Student: A tryptophan, set in a loop among cysteines and prolines, stands out at this site on a cytidine deaminase from the Terrabacteria group. The target is: MTQLSDTELLQAARDAATRAYAPYSSFPVGAALVSADGTLYTGCNVENAAYGEAICAERNAVTTMIAAGSPPRLSAVAVVGLKAAPCWPCGACRQVLREFHCERVIVEDPDGNPVSLAFDDLLPNSFGPDALEGK

The starting nanobody is: QVQLQESGGGLVQAGGSLRLSCAASGTTISNRIVGWYRQAPGKEREFVATIGIRGGTFYADSVKGRFTISRDNAKNTVYLQMNSLKPEDTAVYYCAVDNMFSRGFDYWGQGTQVTVSS

A model of the two together, with the target as the first chain:
Amino acid sequence: MTQLSDTELLQAARDAATRAYAPYSSFPVGAALVSADGTLYTGCNVENAAYGEAICAERNAVTTMIAAGSPPRLSAVAVVGLKAAPCWPCGACRQVLREFHCERVIVEDPDGNPVSLAFDDLLPNSFGPDALEGK
Amino acid sequence: QVQLQESGGGLVQAGGSLRLSCAASGTTISNRIVGWYRQAPGKEREFVATIGIRGGTFYADSVKGRFTISRDNAKNTVYLQMNSLKPEDTAVYYCAVDNMFSRGFDYWGQGTQVTVSS
């Protein structure tokens, strides 16, 4: 059984960030996720002059996973921003990850070392859509 | 406007303890990831600890077992309890909160000096 370390996931995310299309922010971001079956998928941010059309790295990785036919469930996501650390997912990306049952998020500290939190630690306590989760 | 104010720093002997506070205004920290960072003279800023929205924590190896991050949402405040202090812990300590609309920590305090004498 192949299990990538947090450091290996961060490296995959960093590699993906080098392919980002980020001309407006100049802030390339990469993501590496592991699906429930253990398969690695990566993504990077793809910006757009029309802000609402931009795609974050995490969403890009999730859509890649789904388009590849993966089960719609992920276990972990590593995120790297090439211009800043830590680079936690933004609120919109947290909602995307929630849909697919993300369990854990890994980012870098300023020295490149892994920092992780359980995914629930990224979700607001008074988040209105909690009714959708039903738990 | 979000503002963060650190307090509780000072001079302490090696082996001693301090508790730092980070009081927030202009936002509620109950829905934010909060981190503590430190910067010694001539060094880059380094990670110390983070606390998630539901209380999960993560610590740098250099402080694990000695430092404890906690939050009091009713006081809109995050704490860093620092025990067994070493001269290597001497630094300006900063708190930071995440910005849900962008990446990274966009809101940082002004810092509080901790000096640990041998």

Tutor: Every structure and binding outcome here comes from computation, with nothing measured in an assay. Numbering runs sequentially along each chain, without an antibody scheme. Substitutions are always in the binder, and the parent is the best design so far.

Student: Can I order Ser102Gly/Gly104Phe/Asp106Gly without worrying about losing binding?

Tutor: No, predicted binding drops. In CDR3, Phe104 reaches target Phe27, but the binder's Met100 loses its backbone hydrogen bond to target Gly91. Position 102 still grazes the target, and 106 stays clear.

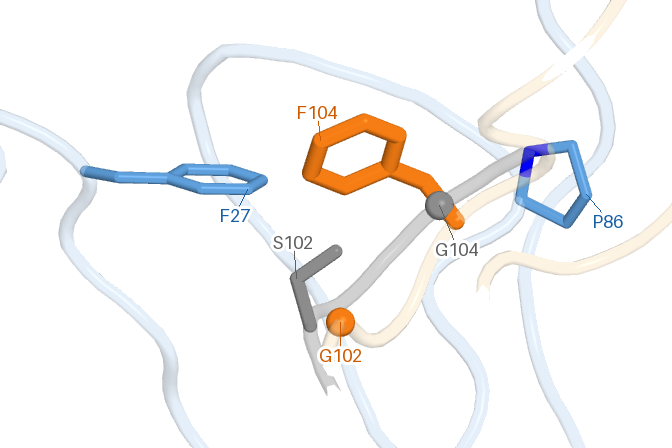
Gly104Phe and Ser102Gly near target Phe27 and Pro86, with old side chains gray, new ones orange and target residues blue. Each close-up shows one of several predicted models, with close polar atoms joined by dashes; the text counts only contacts that most of the models share.

Student: Is Gly56Ser/Thr57Ala/Arg103Tyr expected to enhance or reduce affinity?

Tutor: Expected to reduce it greatly, with no reliable pose. The parent's Arg103 forms a salt bridge with target Glu58, which neutral tyrosine cannot do, though the CDR2 substitutions may also contribute.

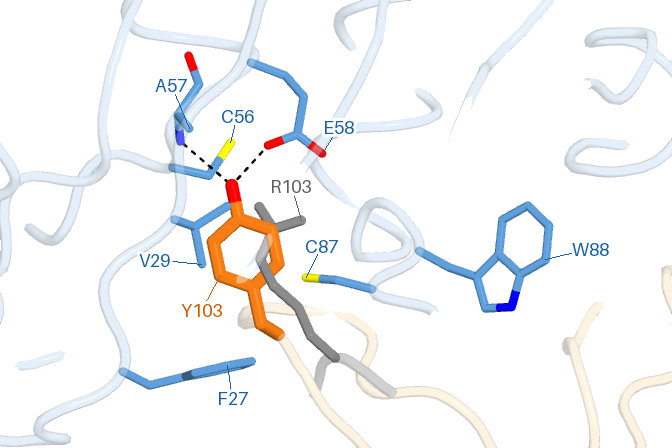
Arg103Tyr with target Phe27, Glu58 and Trp88.

Student: Should Asn31Met/Phe58Tyr/Asp98Tyr be avoided?

Tutor: Yes, predicted binding falls sharply, and placement becomes uncertain. Two polar partners are removed: Asn31, which bonds to target Asn125's backbone, and Asp98, which pairs with target Arg94.

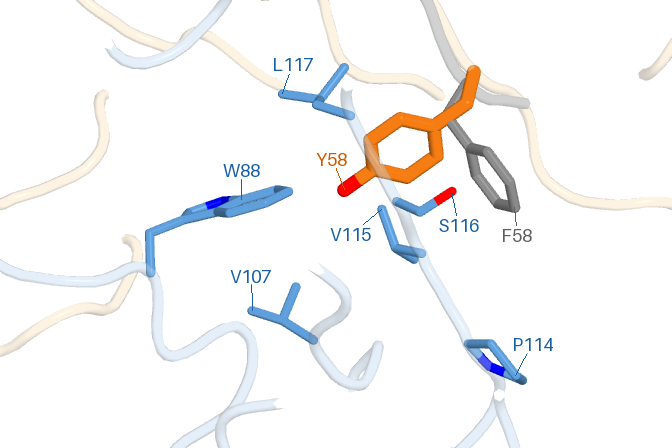
Phe58Tyr overlaid on the parent's pose, near target Pro114, Val115 and Ser116.

Student: How would Gly52Asn/Gly55Asp/Phe105Tyr fare against the parent?

Tutor: Likely far worse, without a dependable pose. Both CDR2 glycines lie by target Asp121, and Gly55 bonds to it through the backbone. Side chains might crowd this loop, and aspartate could repel that acid.

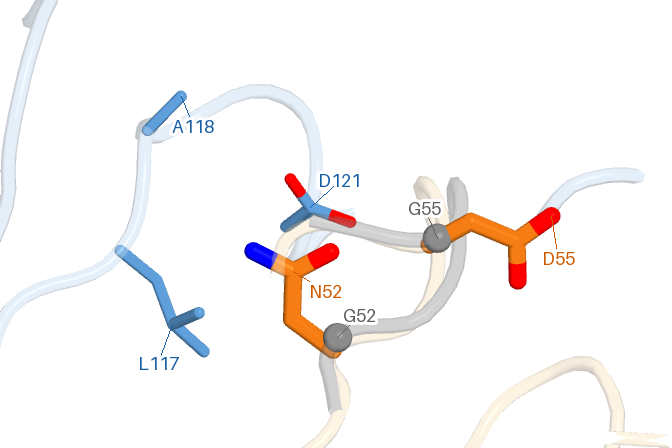
Gly52Asn and Gly55Asp overlaid on the parent's pose, near target Leu117 and Asp121.

Student: Can I safely order Phe58Gly/Ser102Gly/Phe105Tyr?

Tutor: No, binding likely drops steeply. Gly58 gives up the ring's packing against target Pro114, Val115 and Ser116. Tyr105 hydrogen-bonds to target Pro86's backbone but no longer rests against target Trp88.

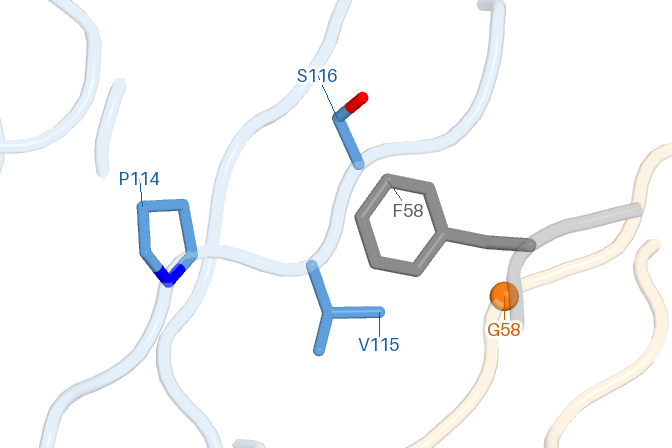
Phe58Gly beside target Pro114, Val115 and Ser116.

Student: What is expected of affinity with Asn99Asp/Ser102Gly/Gly104Phe?

Tutor: It is expected to rise, so this becomes the parent. Phe104 nestles against target Phe27, Ala84 and Cys87, a nonpolar patch suited to a ring, and the binder's Arg103 gains backbone bonds with target Trp88. The first mutant differs only at 99 and 106, neither in steady contact, so their own contacts don't explain the reversal.

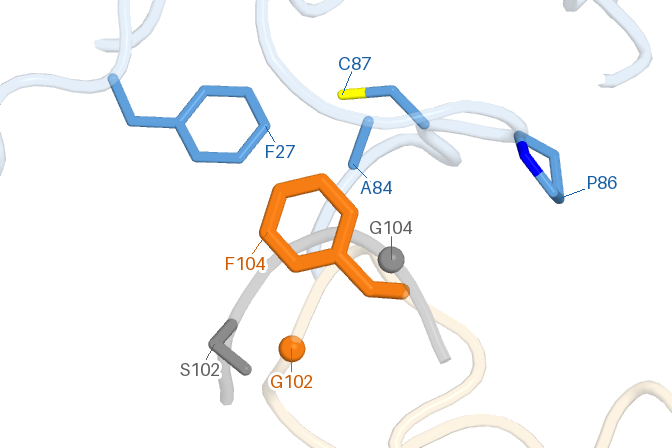
Gly104Phe and Ser102Gly near target Phe27, Ala84 and Cys87.

Student: Should I avoid Gly52Ser/Arg103Ile/Phe105Trp?

Tutor: Yes, modelled binding is much weaker and the pose unsettled. Isoleucine lacks arginine's reach and charge for target Glu58, while the other two substitutions add bulk.

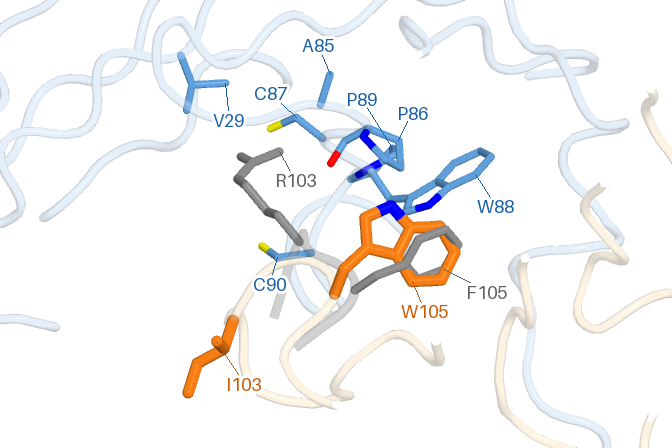
Arg103Ile and Phe105Trp overlaid on the parent's pose, near target Pro86, Cys87 and Trp88.

Student: Were the binder to carry Gly52Ala/Arg54Asn, how would it fare?

Tutor: Likely far worse, with no trustworthy placement. Arg54 lies along target Asp120, Asp121 and Leu123 and bonds to the backbone of that stretch. Shorter, neutral asparagine may not span it, although Ala52 could be responsible too.

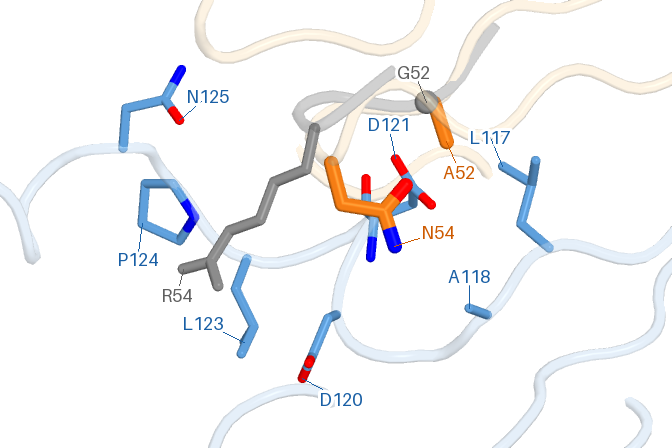
Arg54Asn and Gly52Ala overlaid on the parent's pose, near target Asp120, Asp121 and Leu123.

Student: Could I order Gly52Tyr/Phe104Trp/Phe105Met and keep binding?

Tutor: No, a large drop is predicted. Tyr52 meets target Trp88, Leu117 and Asp121, but the binder's Ile33 loses target Leu122. Trp104 loses target Ala84, and Met105 trades target Pro86 for Trp88. The new packing seems to displace the old.

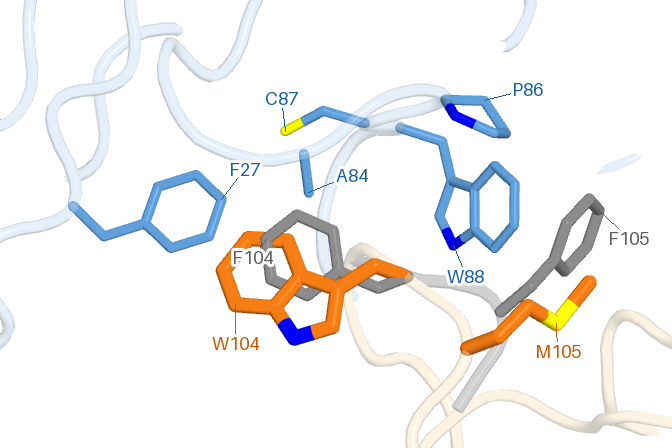
Phe104Trp and Phe105Met near target Phe27, Pro86 and Trp88.

Student: Is Asp98Thr/Phe101Gly expected to be enhancing or reducing?

Tutor: Expected to be enhancing, and it is carried forward. Thr98 gives up the salt bridge to target Arg94, so that pairing appears dispensable. Where Phe101 only brushes the target, Gly101 makes a backbone hydrogen bond with target Gly91, perhaps because the loop can approach more closely.

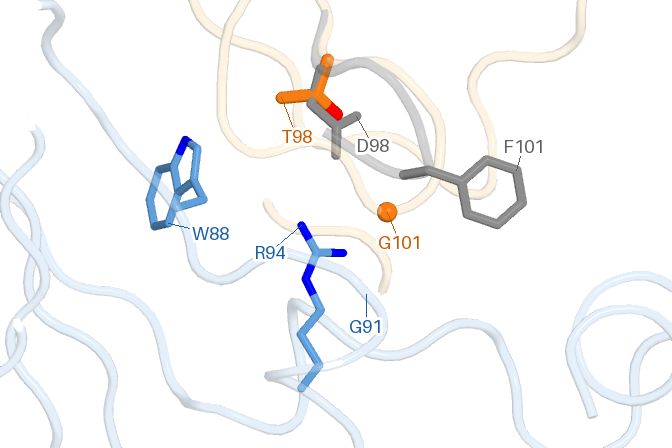
Phe101Gly and Asp98Thr near target Trp88, Gly91 and Arg94.

Student: Is Ile33Leu/Gly52Asp/Thr57His one to avoid?

Tutor: Yes, predicted binding falls a long way, leaving no clear pose. Ile33 in CDR1 fits against target Trp88 and Leu122, where leucine's different branching may matter. Asp52 would also put an acid near target Asp121.

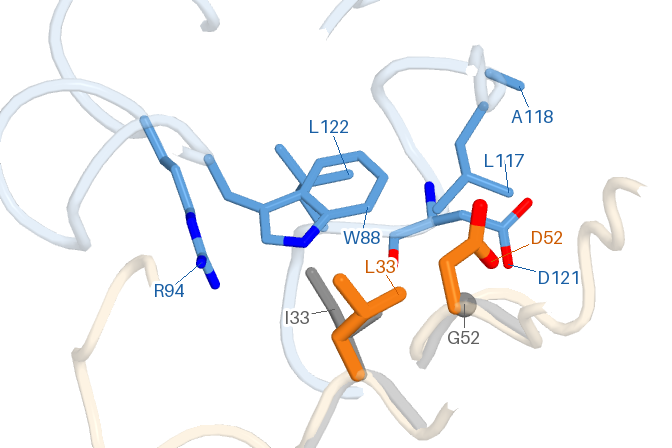
Ile33Leu and Gly52Asp overlaid on the parent's pose, near target Trp88, Asp121 and Leu122.

Student: How would Asn31Leu/Ile33Phe/Gly52Ser compare with the parent?

Tutor: Likely far worse, and its position is uncertain. Leucine cannot replace Asn31's side-chain hydrogen bond, now to target Asp130, and phenylalanine may overfill Ile33's space.

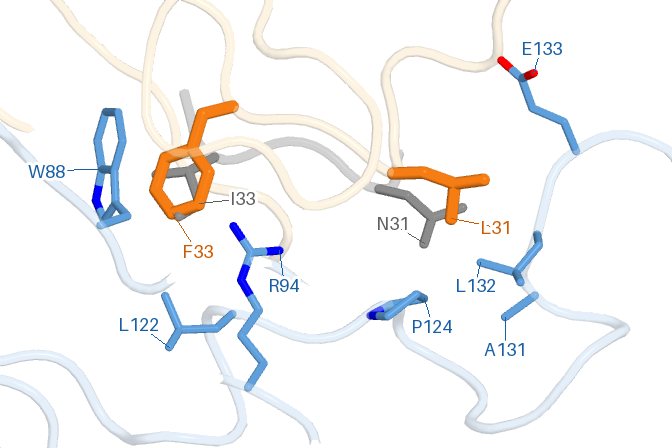
Ile33Phe and Asn31Leu with target Trp88, Leu122 and Pro124.

Student: Can I order Asn31Tyr/Phe58Leu/Gly102Pro without risking binding?

Tutor: No, binding likely drops sharply, with no credible pose. Gly102 bonds to target Arg94 through its backbone, which rigid proline could distort. The contacts of the binder's Asn31 and Phe58 are at stake too.

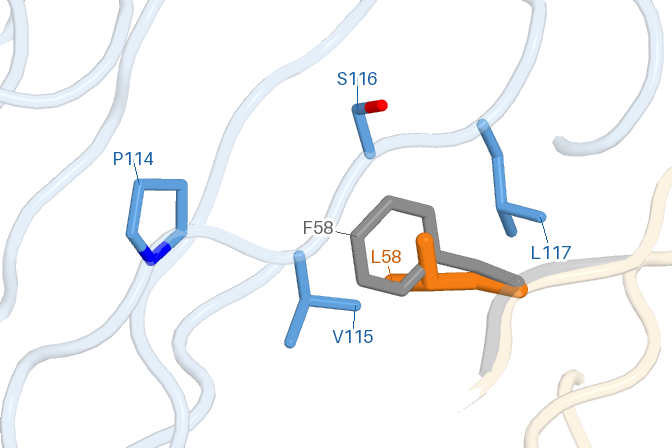
Phe58Leu overlaid on the parent's pose, near target Pro114, Val115 and Ser116.

Student: Which way is Phe58Trp/Arg103Pro expected to move affinity?

Tutor: Far downward in the prediction, with placement unresolved. Proline has neither Arg103's charge for target Glu58 nor a backbone NH to offer target Trp88. The share due to Trp58 is unknown.

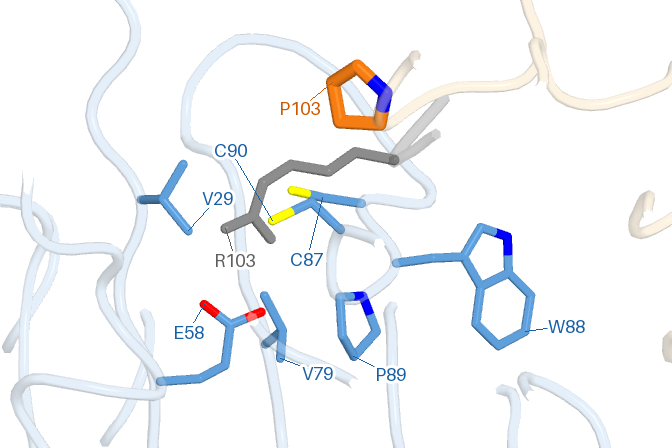
Arg103Pro overlaid on the parent's pose, near target Glu58, Cys87 and Trp88.

Student: Should Thr98Asp/Gly101Asp/Phe104Gly be avoided?

Tutor: Yes, computed binding drops heavily, even though Asp98 restores the salt bridge to target Arg94. Asp101 loses the bond to target Gly91, and Gly104 vacates the patch at target Phe27. The binder's Gly102 and Arg103 shed contacts too, suggesting these CDR3 positions work together.

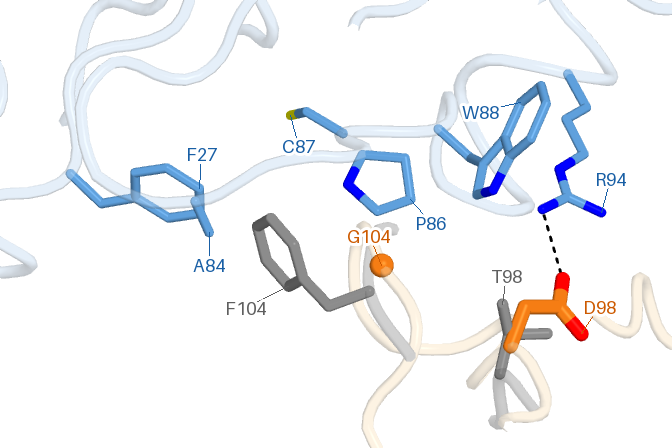
Phe104Gly and Thr98Asp near target Phe27, Trp88 and Arg94.

Student: How would the binder fare with Arg54Phe/Gly55Arg/Gly102Arg?

Tutor: Likely far worse, with no convincing pose. Phenylalanine cannot supply Arg54's side-chain hydrogen bonds to the target backbone, and two long arginines replace glycines whose backbones touch the target.

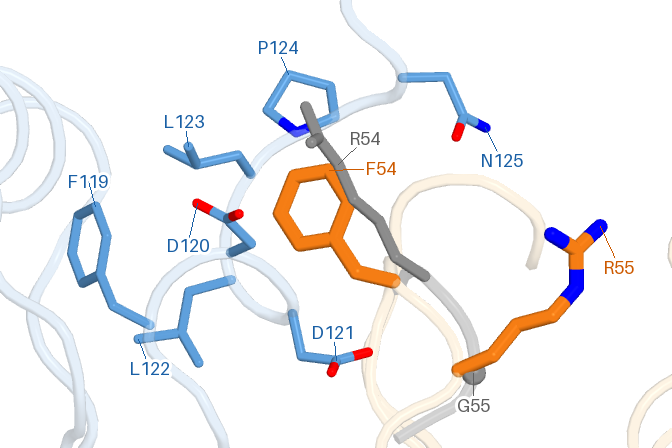
Arg54Phe and Gly55Arg overlaid on the parent's pose, near target Asp120, Asp121 and Pro124.

Student: Is Arg103Tyr/Phe105Ile safe to order?

Tutor: No, predicted binding is much weaker. Tyr103 reaches target Glu58, but with a hydrogen bond in place of the salt bridge, and the backbone bonds to target Trp88 disappear. Ile105 keeps target Pro86, while the binder's Phe104 loses target Ala84 and Cys87. Reaching the glutamate is apparently not enough.

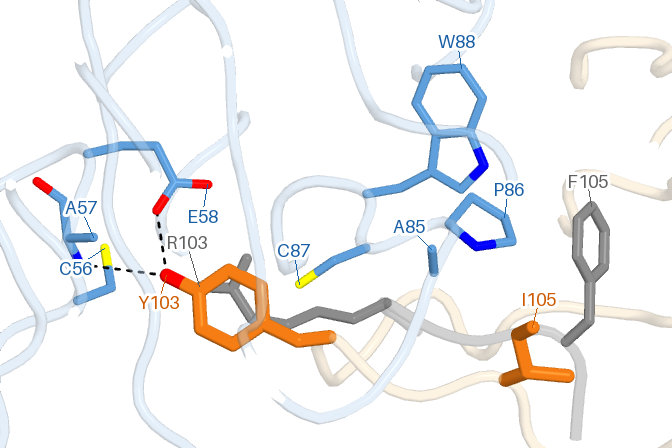
Arg103Tyr and Phe105Ile near target Glu58, Pro86 and Trp88.

Student: Is Thr28Ser/Phe58Ala/Met100Glu expected to enhance or reduce affinity?

Tutor: Expected to enhance it, and the substitutions are kept. Ala58 only skims the target strand around Val115, Glu100 loses methionine's contact with target Asp130, and position 28 stays clear. The binder's Glu46 even comes near the like-charged target Asp111. These contacts don't explain the gain, but the ring at 58 seems unnecessary here.

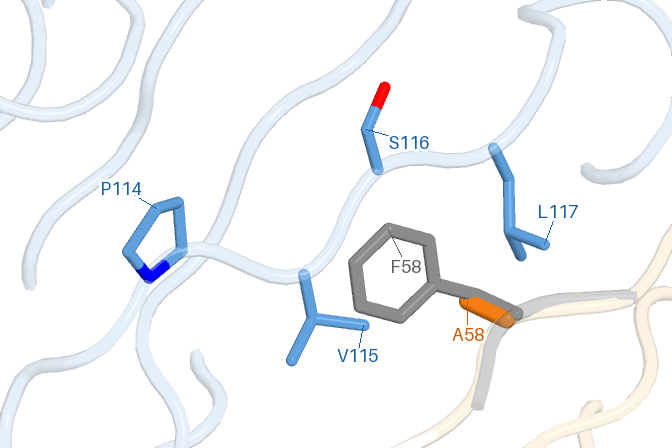
Phe58Ala beside target Pro114, Val115, Ser116 and Leu117.

Student: Which design comes out best overall?

Tutor: That last mutant, predicted to bind far better than the start, with a confidently modelled interface. It carries Thr28Ser/Phe58Ala/Asp98Thr/Asn99Asp/Met100Glu/Phe101Gly/Ser102Gly/Gly104Phe: QVQLQESGGGLVQAGGSLRLSCAASGTSISNRIVGWYRQAPGKEREFVATIGIRGGTAYADSVKGRFTISRDNAKNTVYLQMNSLKPEDTAVYYCAVTDEGGRFFDYWGQGTQVTVSS

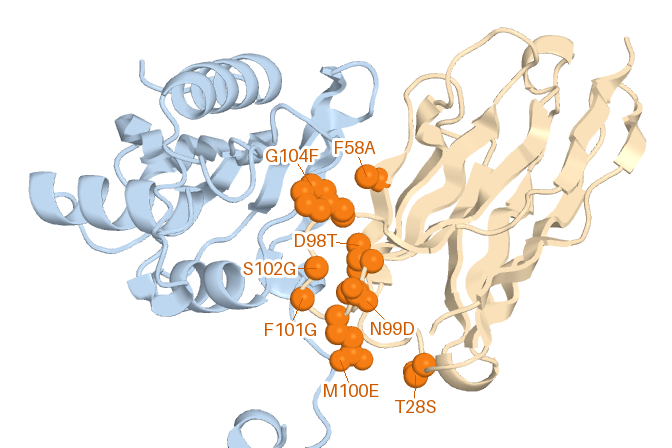
The final complex, with the target pale blue, the binder pale orange and side chains that differ from the start as orange spheres.

Student: So what does this target want from a binder?

Tutor: In CDR3, the predictions favor Arg103, pairing with target Glu58 and bonding to target Trp88's backbone. Around it they favor glycines at 101 and 102, whose backbones meet target Gly91 and Arg94, and phenylalanines at 104 and 105, against target Phe27 and Pro86.

In CDR2, they favor Ile53 and Arg54 along the target stretch from Asp120 to Asn125, with glycines at 52, 55 and 56 beside target Asp121. In CDR1, they favor polar Asn31 and nonpolar Ile33, the latter against target Trp88 and Leu122. The binder can apparently do without a ring at 58 or an acid at 98.

The predictions argue against replacing either arginine, adding side chains at the CDR2 glycines, or putting proline at 102 or 103. Every mutant combines substitutions, so each single-position preference remains an inference.